Nanobody substitutions against an HMA domain-containing protein

The target was an HMA domain-containing protein from Bacteroidota: MKRAKLLIVFLLVTIAFSSNAQSKKLVKESFKVWGKCDMCQERIEDFSYEIEGVKFCRWNISTKIFNVKYDPKKTSTEKIQKAIASIGHDTELYSAKEEDYNNLHFCCKYERKK

The starting nanobody, numbered sequentially like the target, was: QVQLVESGGGLVQAGGSLRLSCAASGSILSDYRWGWYRQAPGKQREVVATSGYRYYTLYADSVKGRFTISRDNDKNTVDLQMNNLKPEDTADYYCRARLRGEDDDRDEYWGQGTQVTVSS

Computed backbone of the complex, before any changes:
Amino acid sequence: MKRAKLLIVFLLVTIAFSSNAQSKKLVKESFKVWGKCDMCQERIEDFSYEIEGVKFCRWNISTKIFNVKYDPKKTSTEKIQKAIASIGHDTELYSAKEEDYNNLHFCCKYERKK
Amino acid sequence: QVQLVESGGGLVQAGGSLRLSCAASGSILSDYRWGWYRQAPGKQREVVATSGYRYYTLYADSVKGRFTISRDNDKNTVDLQMNNLKPEDTADYYCRARLRGEDDDRDEYWGQGTQVTVSS
Repeated sequence: MKRAKLLIVFLLVTIAFSSNAQSKKLVKESFKVWGKCDMCQERIEDFSYEIEGVKFCRWNISTKIFNVKYDPKKTSTEKIQKAIASIGHDTELYSAKEEDYNNLHFCCKYERKK
Repeated sequence: QVQLVESGGGLVQAGGSLRLSCAASGSILSDYRWGWYRQAPGKQREVVATSGYRYYTLYADSVKGRFTISRDNDKNTVDLQMNNLKPEDTADYYCRARLRGEDDDRDEYWGQGTQVTVSS
């Protein structure tokens, strides 16, 4: 019921603005996230999609670069990096706690940020 | 078009167990990440558990050790085994499937939900 009412209201609003598309202004950012393998890729990406405001993300295994599009009204690069560090992956702004790093699967034991 | 149908909700006493199931109709690929989400009255929807494409399973801290997500790619199902249920687990539970996209995650599907009520 609530979703159906929201969809109807949203559709009516989108009809009124359809030519200009009421797209949210998303921020694109890139930063290094430390990790090792495709298990890390899945872990980093799947976790990051659950961060409120993240709309797209991709972590490159070879370059270690995390690309993200997010809603700046809901989150920020600092919040995203802190969240990723909280599951054991160092980022440019935050280092993971030793406990969280040590809890990673052995295949995910990347070389830590200095 | 993919449709997701949840089942297994109901009323259960605290300490009890329930198993939720989500079945997909239509074509769905092994590249989909699956998830269970819940929304309690007056609260925002929250993630309960997700199953990634191959390796990663995520659980909310409040359910770790009590809930287990499992998927069966042959049957196009994902289940949530809920043990040691507590009154705070009372919510509508939703299944979600999302395709890993190149630039956009527009390919996602939601079920209509199944209600779980845990009484003391």

Nothing was measured in a laboratory; all structures and effects on binding were computed predictions.

The first trial made the substitution p.Arg100Lys in CDR3, where the arginine formed a salt bridge with target Glu45 and lay against the like-charged target Arg58. The variant ranked lower than the starting design. Lysine held no steady contact, and binder Gly101 lost its backbone hydrogen bond to target Arg58. In this pose, positive charge alone apparently could not replace the longer arginine.

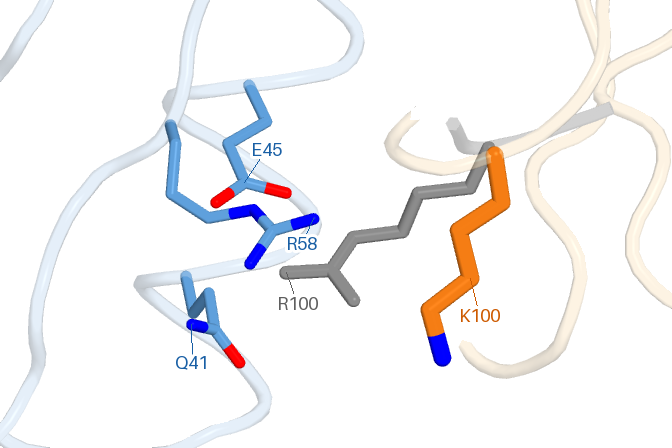
The p.Arg100Lys site near target Gln41, Glu45 and Arg58, with the old side chain gray, the new one orange and target residues blue. The close-ups each come from a single predicted structure, whose polar contacts are dashed; the description keeps to bonds found in a majority of the models.

Trial 2 combined p.Arg54His in CDR2 with p.Arg100Glu. Arg54 had a salt bridge to target Asp38 and a backbone hydrogen bond to target Glu42, while Arg100 paired with target Glu45. The modelled interaction became much weaker, and no reliable pose emerged. Removing positive charges and adding a negative one probably suited this acidic surface poorly.

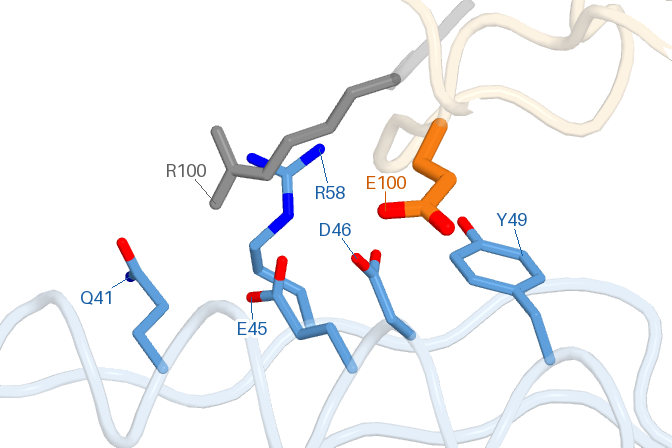
The p.Arg100Glu substitution laid onto the earlier pose, near target Glu45, Asp46 and Arg58.

Next came p.Tyr53Thr and p.Tyr56Arg in CDR2. Both tyrosines touched target Glu42 and hydrogen-bonded to it through their backbones, and Tyr56 also covered target Arg43 and Asp46. This pair ranked far lower, with its placement uncertain. Losing broad aromatic surfaces, or bringing a positive charge near target Arg43, may have been responsible.

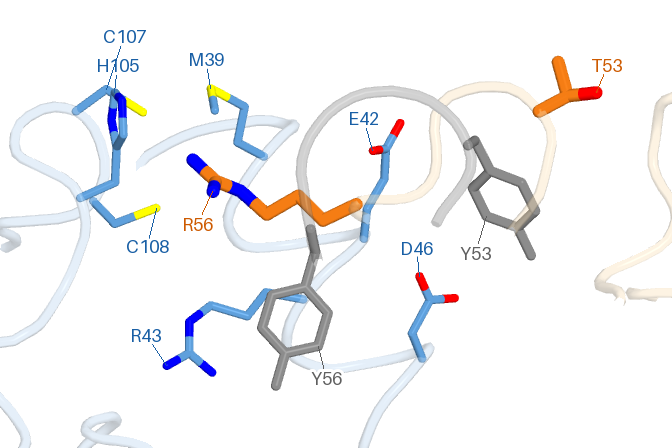
The p.Tyr56Arg and p.Tyr53Thr sites with target Met39, Glu42, Arg43 and Asp46.

Trial 4 paired p.Tyr53Phe, beside target Glu42, with p.Leu58Asp, where the CDR2 leucine rested against target Phe47. The design ranked lower and could not be docked with confidence. Aspartate is a poor partner for a nonpolar ring and seemed the likelier cause, although the lost tyrosine hydroxyl could not be excluded.

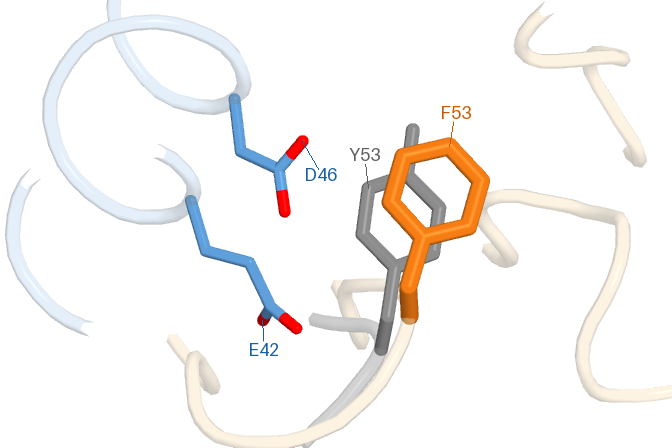
The p.Tyr53Phe site with target Glu42 and Asp46.

In trial 5, p.Gly52Ser accompanied p.Arg100Lys. The CDR2 glycine only grazed target Glu42 and Asp46, and the arginine contacted target Glu45 and Arg58. The modelled interaction weakened. Yet Ser52 hydrogen-bonded to target Glu42, binder Arg54 gained a salt bridge to that glutamate, and Lys100 engaged target Gln41 and Glu45. These favorable-looking contacts did not explain the decline.

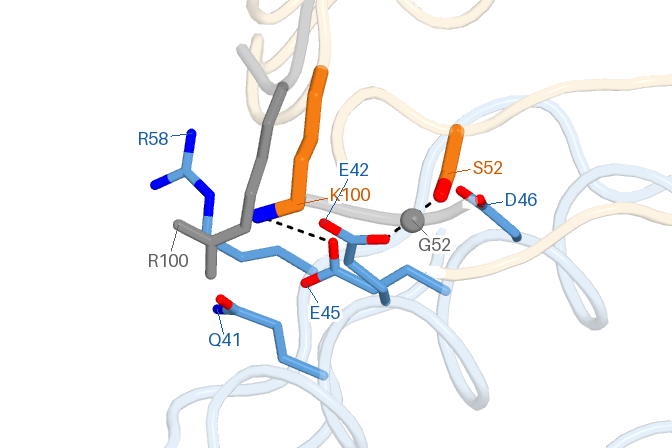
The p.Arg100Lys and p.Gly52Ser sites with target Gln41, Glu42, Glu45 and Asp46.

Trial 6 introduced p.Gly52Asn and p.Tyr56Asn, replacing the glycine close to target Glu42 and Asp46 and the ring spanning target Glu42, Arg43 and Asp46. The ranking fell sharply, and the model found no dependable arrangement. Crowding at position 52 and lost packing at position 56 were both plausible.

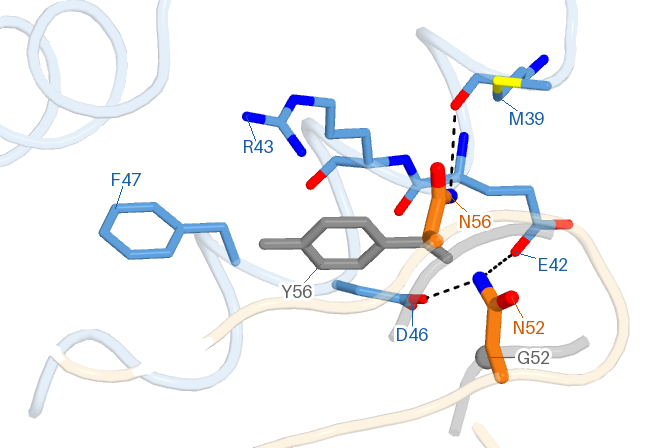
The p.Tyr56Asn and p.Gly52Asn sites with target Glu42, Arg43, Asp46 and Phe47.

The following trial tested p.Thr50Ser with p.Gly52Leu, both in CDR2. Thr50 leaned on target Glu50, and Gly52 skimmed target Glu42 and Asp46. A much lower ranking followed, without a trustworthy pose. Leucine may have been too bulky for the gap beside the target helix, though the loss of threonine's methyl group was not tested separately.

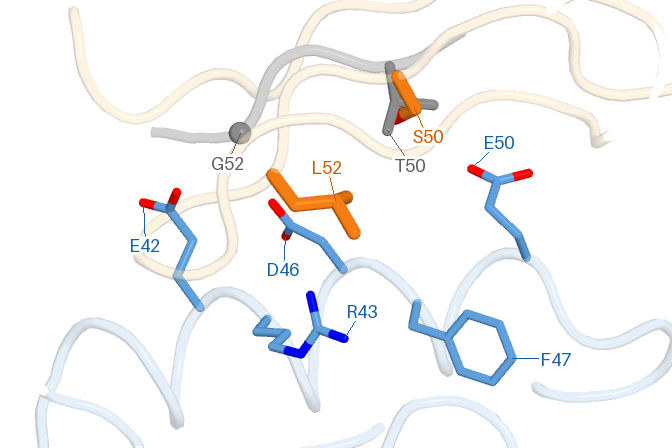
The p.Gly52Leu and p.Thr50Ser substitutions laid onto the earlier pose, near target Glu42, Asp46 and Glu50.

Trial 8 made p.Arg98Ile in CDR3, where the arginine lay against target Tyr49. The modelled interaction grew weaker. Isoleucine kept no stable contact, and binder Thr50 no longer rested on target Glu50. A short, branched side chain probably could not reproduce the arginine's reach across the tyrosine ring.

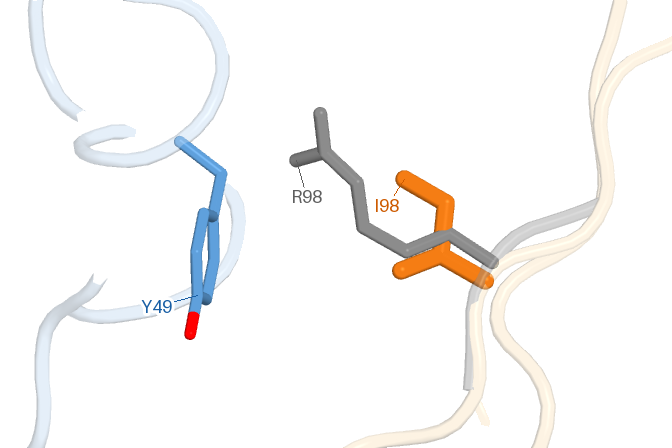
The p.Arg98Ile site with target Tyr49.

Farther along CDR3, p.Asp104Leu and p.Asp105Lys replaced aspartates that merely brushed target Phe56 and Lys55, respectively. The variant ranked lower. Neither new residue made lasting contact, and binder Arg100 lost its packing against target Arg58. The aspartates may have helped to position the loop.

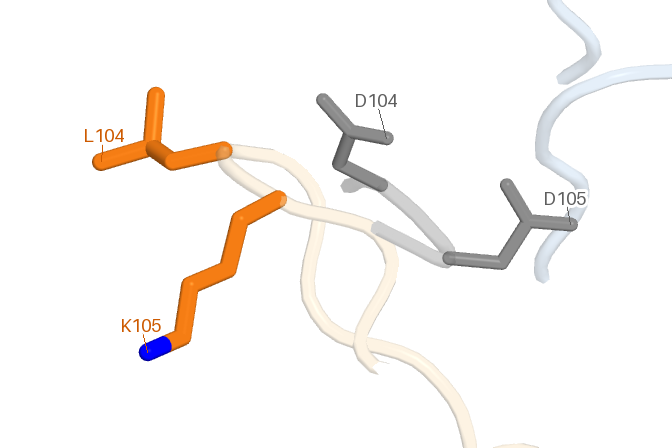
The p.Asp104Leu and p.Asp105Lys sites, with the old binder laid onto the new pose and no target residue close enough to draw.

Trial 10 joined p.Arg33Tyr in CDR1 with p.Tyr56Asp. Arg33 touched target Tyr49 and formed a salt bridge with target Asp46, while Tyr56 covered target Glu42, Arg43 and Asp46. The modelled interaction was far weaker and the pose unresolved. An aspartate among the target's carboxylates would be expected to meet repulsion, but its effect could not be separated from that of Tyr33.

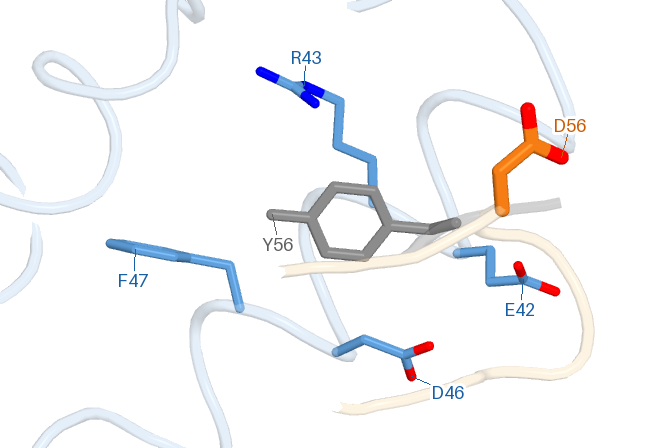
The p.Tyr56Asp substitution laid onto the earlier pose, near target Glu42, Arg43, Asp46 and Phe47.

Trial 11 examined p.Gly52Asn alone, at the glycine's glancing contact with target Glu42 and Asp46. It ranked far lower, again with no credible placement. Asparagine here was therefore sufficient for a large predicted loss, consistent with a space that admitted serine but little more.

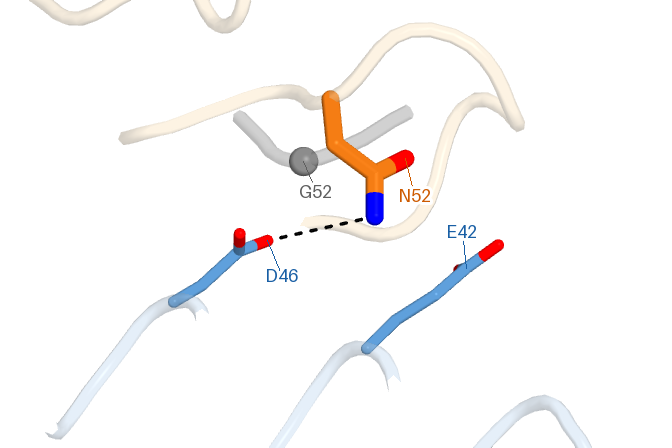
The p.Gly52Asn site with target Glu42 and Asp46.

Trial 12 brought together p.Arg33Ile and p.Arg54Lys. Arg33 contacted target Asp46 and Tyr49, with a salt bridge to the former, and Arg54 bonded to target Asp38 and Glu42. The design ranked higher and, carrying both substitutions, became the current lead. Both salt bridges disappeared, but Ile33 still fitted against target Asp46 and Tyr49, and Lys54 kept the backbone bond to target Glu42.

The pose also shifted. Binder Arg98 hydrogen-bonded to the backbone of target Val54, and binder Arg100 moved to pair with target Asp46 and lie against target Tyr49. Framework Tyr37 and Val47 lost their packing with target Glu50, as did binder Tyr53 with target Glu42. The new seating of CDR3 may have outweighed these losses.

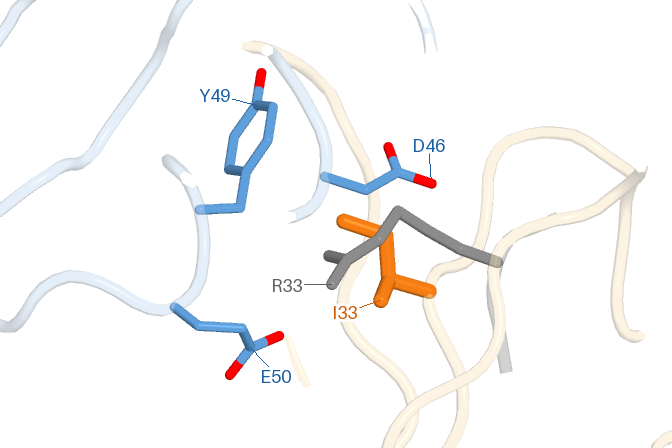
The p.Arg33Ile site with target Asp46, Tyr49 and Glu50.

On the current lead, trial 13 made p.Ile33Thr and p.Tyr55Asp. Ile33 sat against target Asp46 and Tyr49, while the CDR2 tyrosine covered target Asp38, Met39 and Glu42 and hydrogen-bonded to both acids. The modelled interaction weakened greatly, leaving no convincing pose. Exchanging that ring for a carboxylate probably cost packing and added repulsion, and the more polar Thr33 may have contributed.

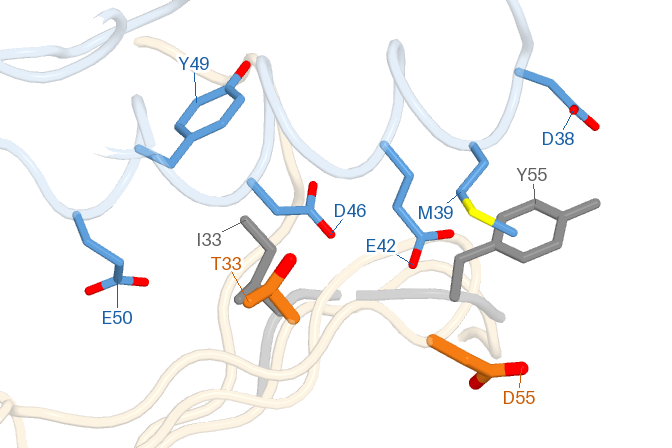
The p.Tyr55Asp and p.Ile33Thr substitutions laid onto the earlier pose, near target Asp38, Met39, Glu42, Asp46 and Tyr49.

Trial 14 applied p.Ile33Arg alone, returning the original residue to the site beside target Asp46 and Tyr49. It ranked far below the current lead. Arg33 recovered its salt bridge to target Asp46, but the pose moved: binder Arg100 left that aspartate for target Glu45 and the like-charged Arg58, and binder Arg98 lost its bonds to the target backbone at Tyr49 and Val54. With Lys54 present, isoleucine was thus clearly preferred, perhaps because it left target Asp46 free for CDR3.

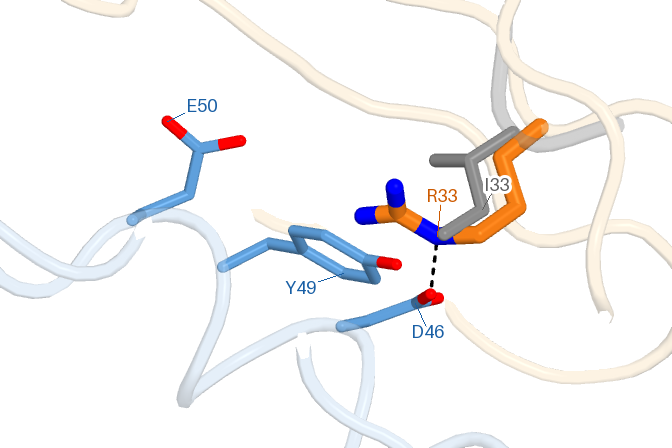
The p.Ile33Arg site with target Asp46, Tyr49 and Glu50, with the old binder laid onto the new pose.

Then p.Gly52Ser was tried by itself, where the glycine lightly touched target Glu42 and Asp46. The ranking was essentially unchanged, and glycine was retained. In a shifted pose, serine nestled against target Glu42 and hydrogen-bonded to target Asp46, while binder Tyr37 regained packing with target Glu50 and binder Arg100 paired with target Glu45. Serine evidently fitted, but the added contacts brought no clear predicted gain.

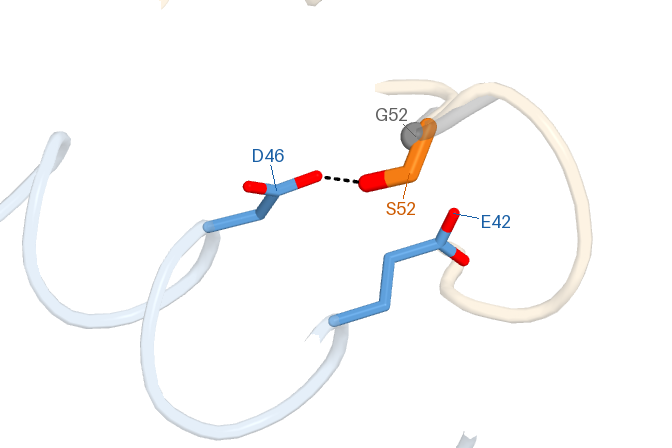
The p.Gly52Ser site with target Glu42 and Asp46.

Trial 16 revisited p.Arg100Lys, with the arginine now paired with target Asp46 and resting against target Tyr49. The modelled interaction became stronger, and the substitution joined the current lead. Lysine formed salt bridges with both target Glu45 and Asp46, lay along target Tyr49 and made a backbone hydrogen bond with it. The contrast with the first trial suggested that lysine suited this site only once the loop had been reseated.

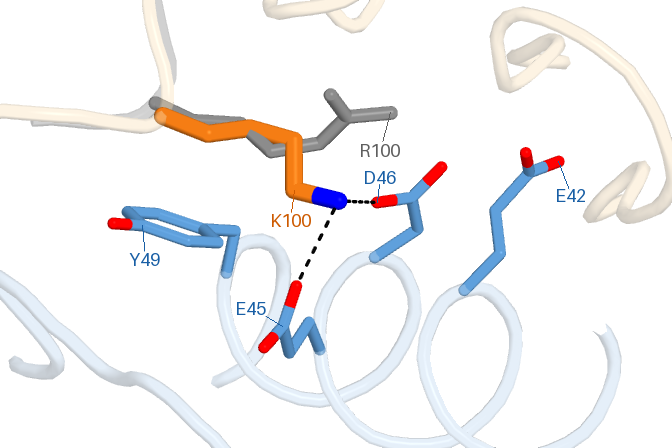
The p.Arg100Lys site with target Glu42, Glu45, Asp46 and Tyr49.

Trial 17 combined p.Lys54Arg with p.Gly101Asp. Lys54 had a backbone hydrogen bond to target Glu42, and Gly101 in CDR3 made marginal contact with target Tyr49 and Phe56. The variant ranked higher, and both substitutions were carried forward. The contacts stayed as they were, with no renewed salt bridge to target Asp38, so they neither explained the gain nor showed which substitution produced it.

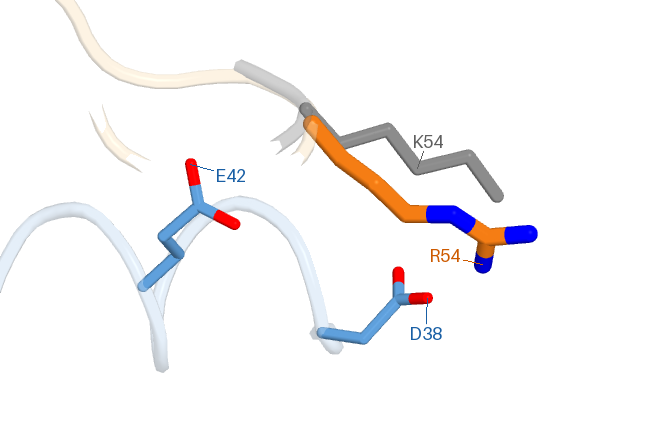
The p.Lys54Arg site with target Asp38 and Glu42.

Trial 18 paired p.Gly52Ser, at the edge of target Glu42 and Asp46, with p.Arg98Val. The arginine lay against target Tyr49 and hydrogen-bonded to the target backbone at Tyr49 and Val54. This design ranked below the current lead. Serine again bonded to target Asp46, but binder Tyr56 lost contact with that residue, and valine kept only the packing against target Tyr49. Since serine had been neutral on an earlier lead, the lost arginine hydrogen bonds were the likelier cause.

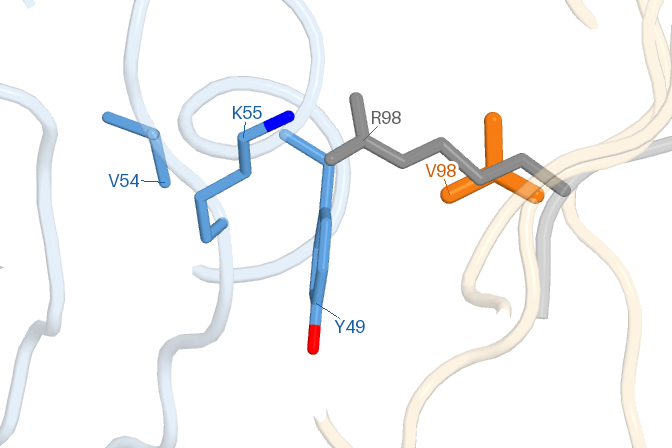
The p.Arg98Val site with target Tyr49, Val54 and Lys55.

The best design was that of trial 17, which ranked far above the start and had a confidently predicted interface. Its net substitutions were p.Arg33Ile, p.Arg100Lys and p.Gly101Asp, giving: QVQLVESGGGLVQAGGSLRLSCAASGSILSDYIWGWYRQAPGKQREVVATSGYRYYTLYADSVKGRFTISRDNDKNTVDLQMNNLKPEDTADYYCRARLKDEDDDRDEYWGQGTQVTVSS

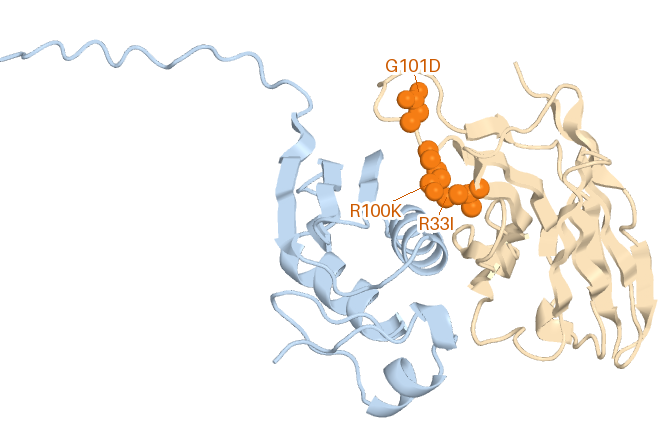
The final complex, with the target pale blue, the binder pale orange and side chains that differ from the start as orange spheres.

Overall, the predictions favored a binder that covered the target's acidic helical face from Asp38 to Glu50. In CDR2, Tyr55 and Tyr56 supplied aromatic surface and, with Arg54, backbone hydrogen bonds to target Glu42. Nonpolar Ile33 fitted against target Asp46 and Tyr49. Lys100 bridged target Glu45 and Asp46 in the pose associated with that isoleucine, and the long, polar Arg98 reached the target backbone at Tyr49 and Val54. Binder Tyr37, Leu58 and Arg96 met target Glu50, while binder Glu102 rested against target Phe56 and Lys69.

The predictions disfavored anything larger than serine at binder position 52 and short, branched residues at position 98. Designs with acids at binder positions 55, 56, 58 or 100 also ranked lower, though each carried another substitution. Positive charge was favored selectively: at position 33, restoring a salt bridge came with a much weaker modelled interaction.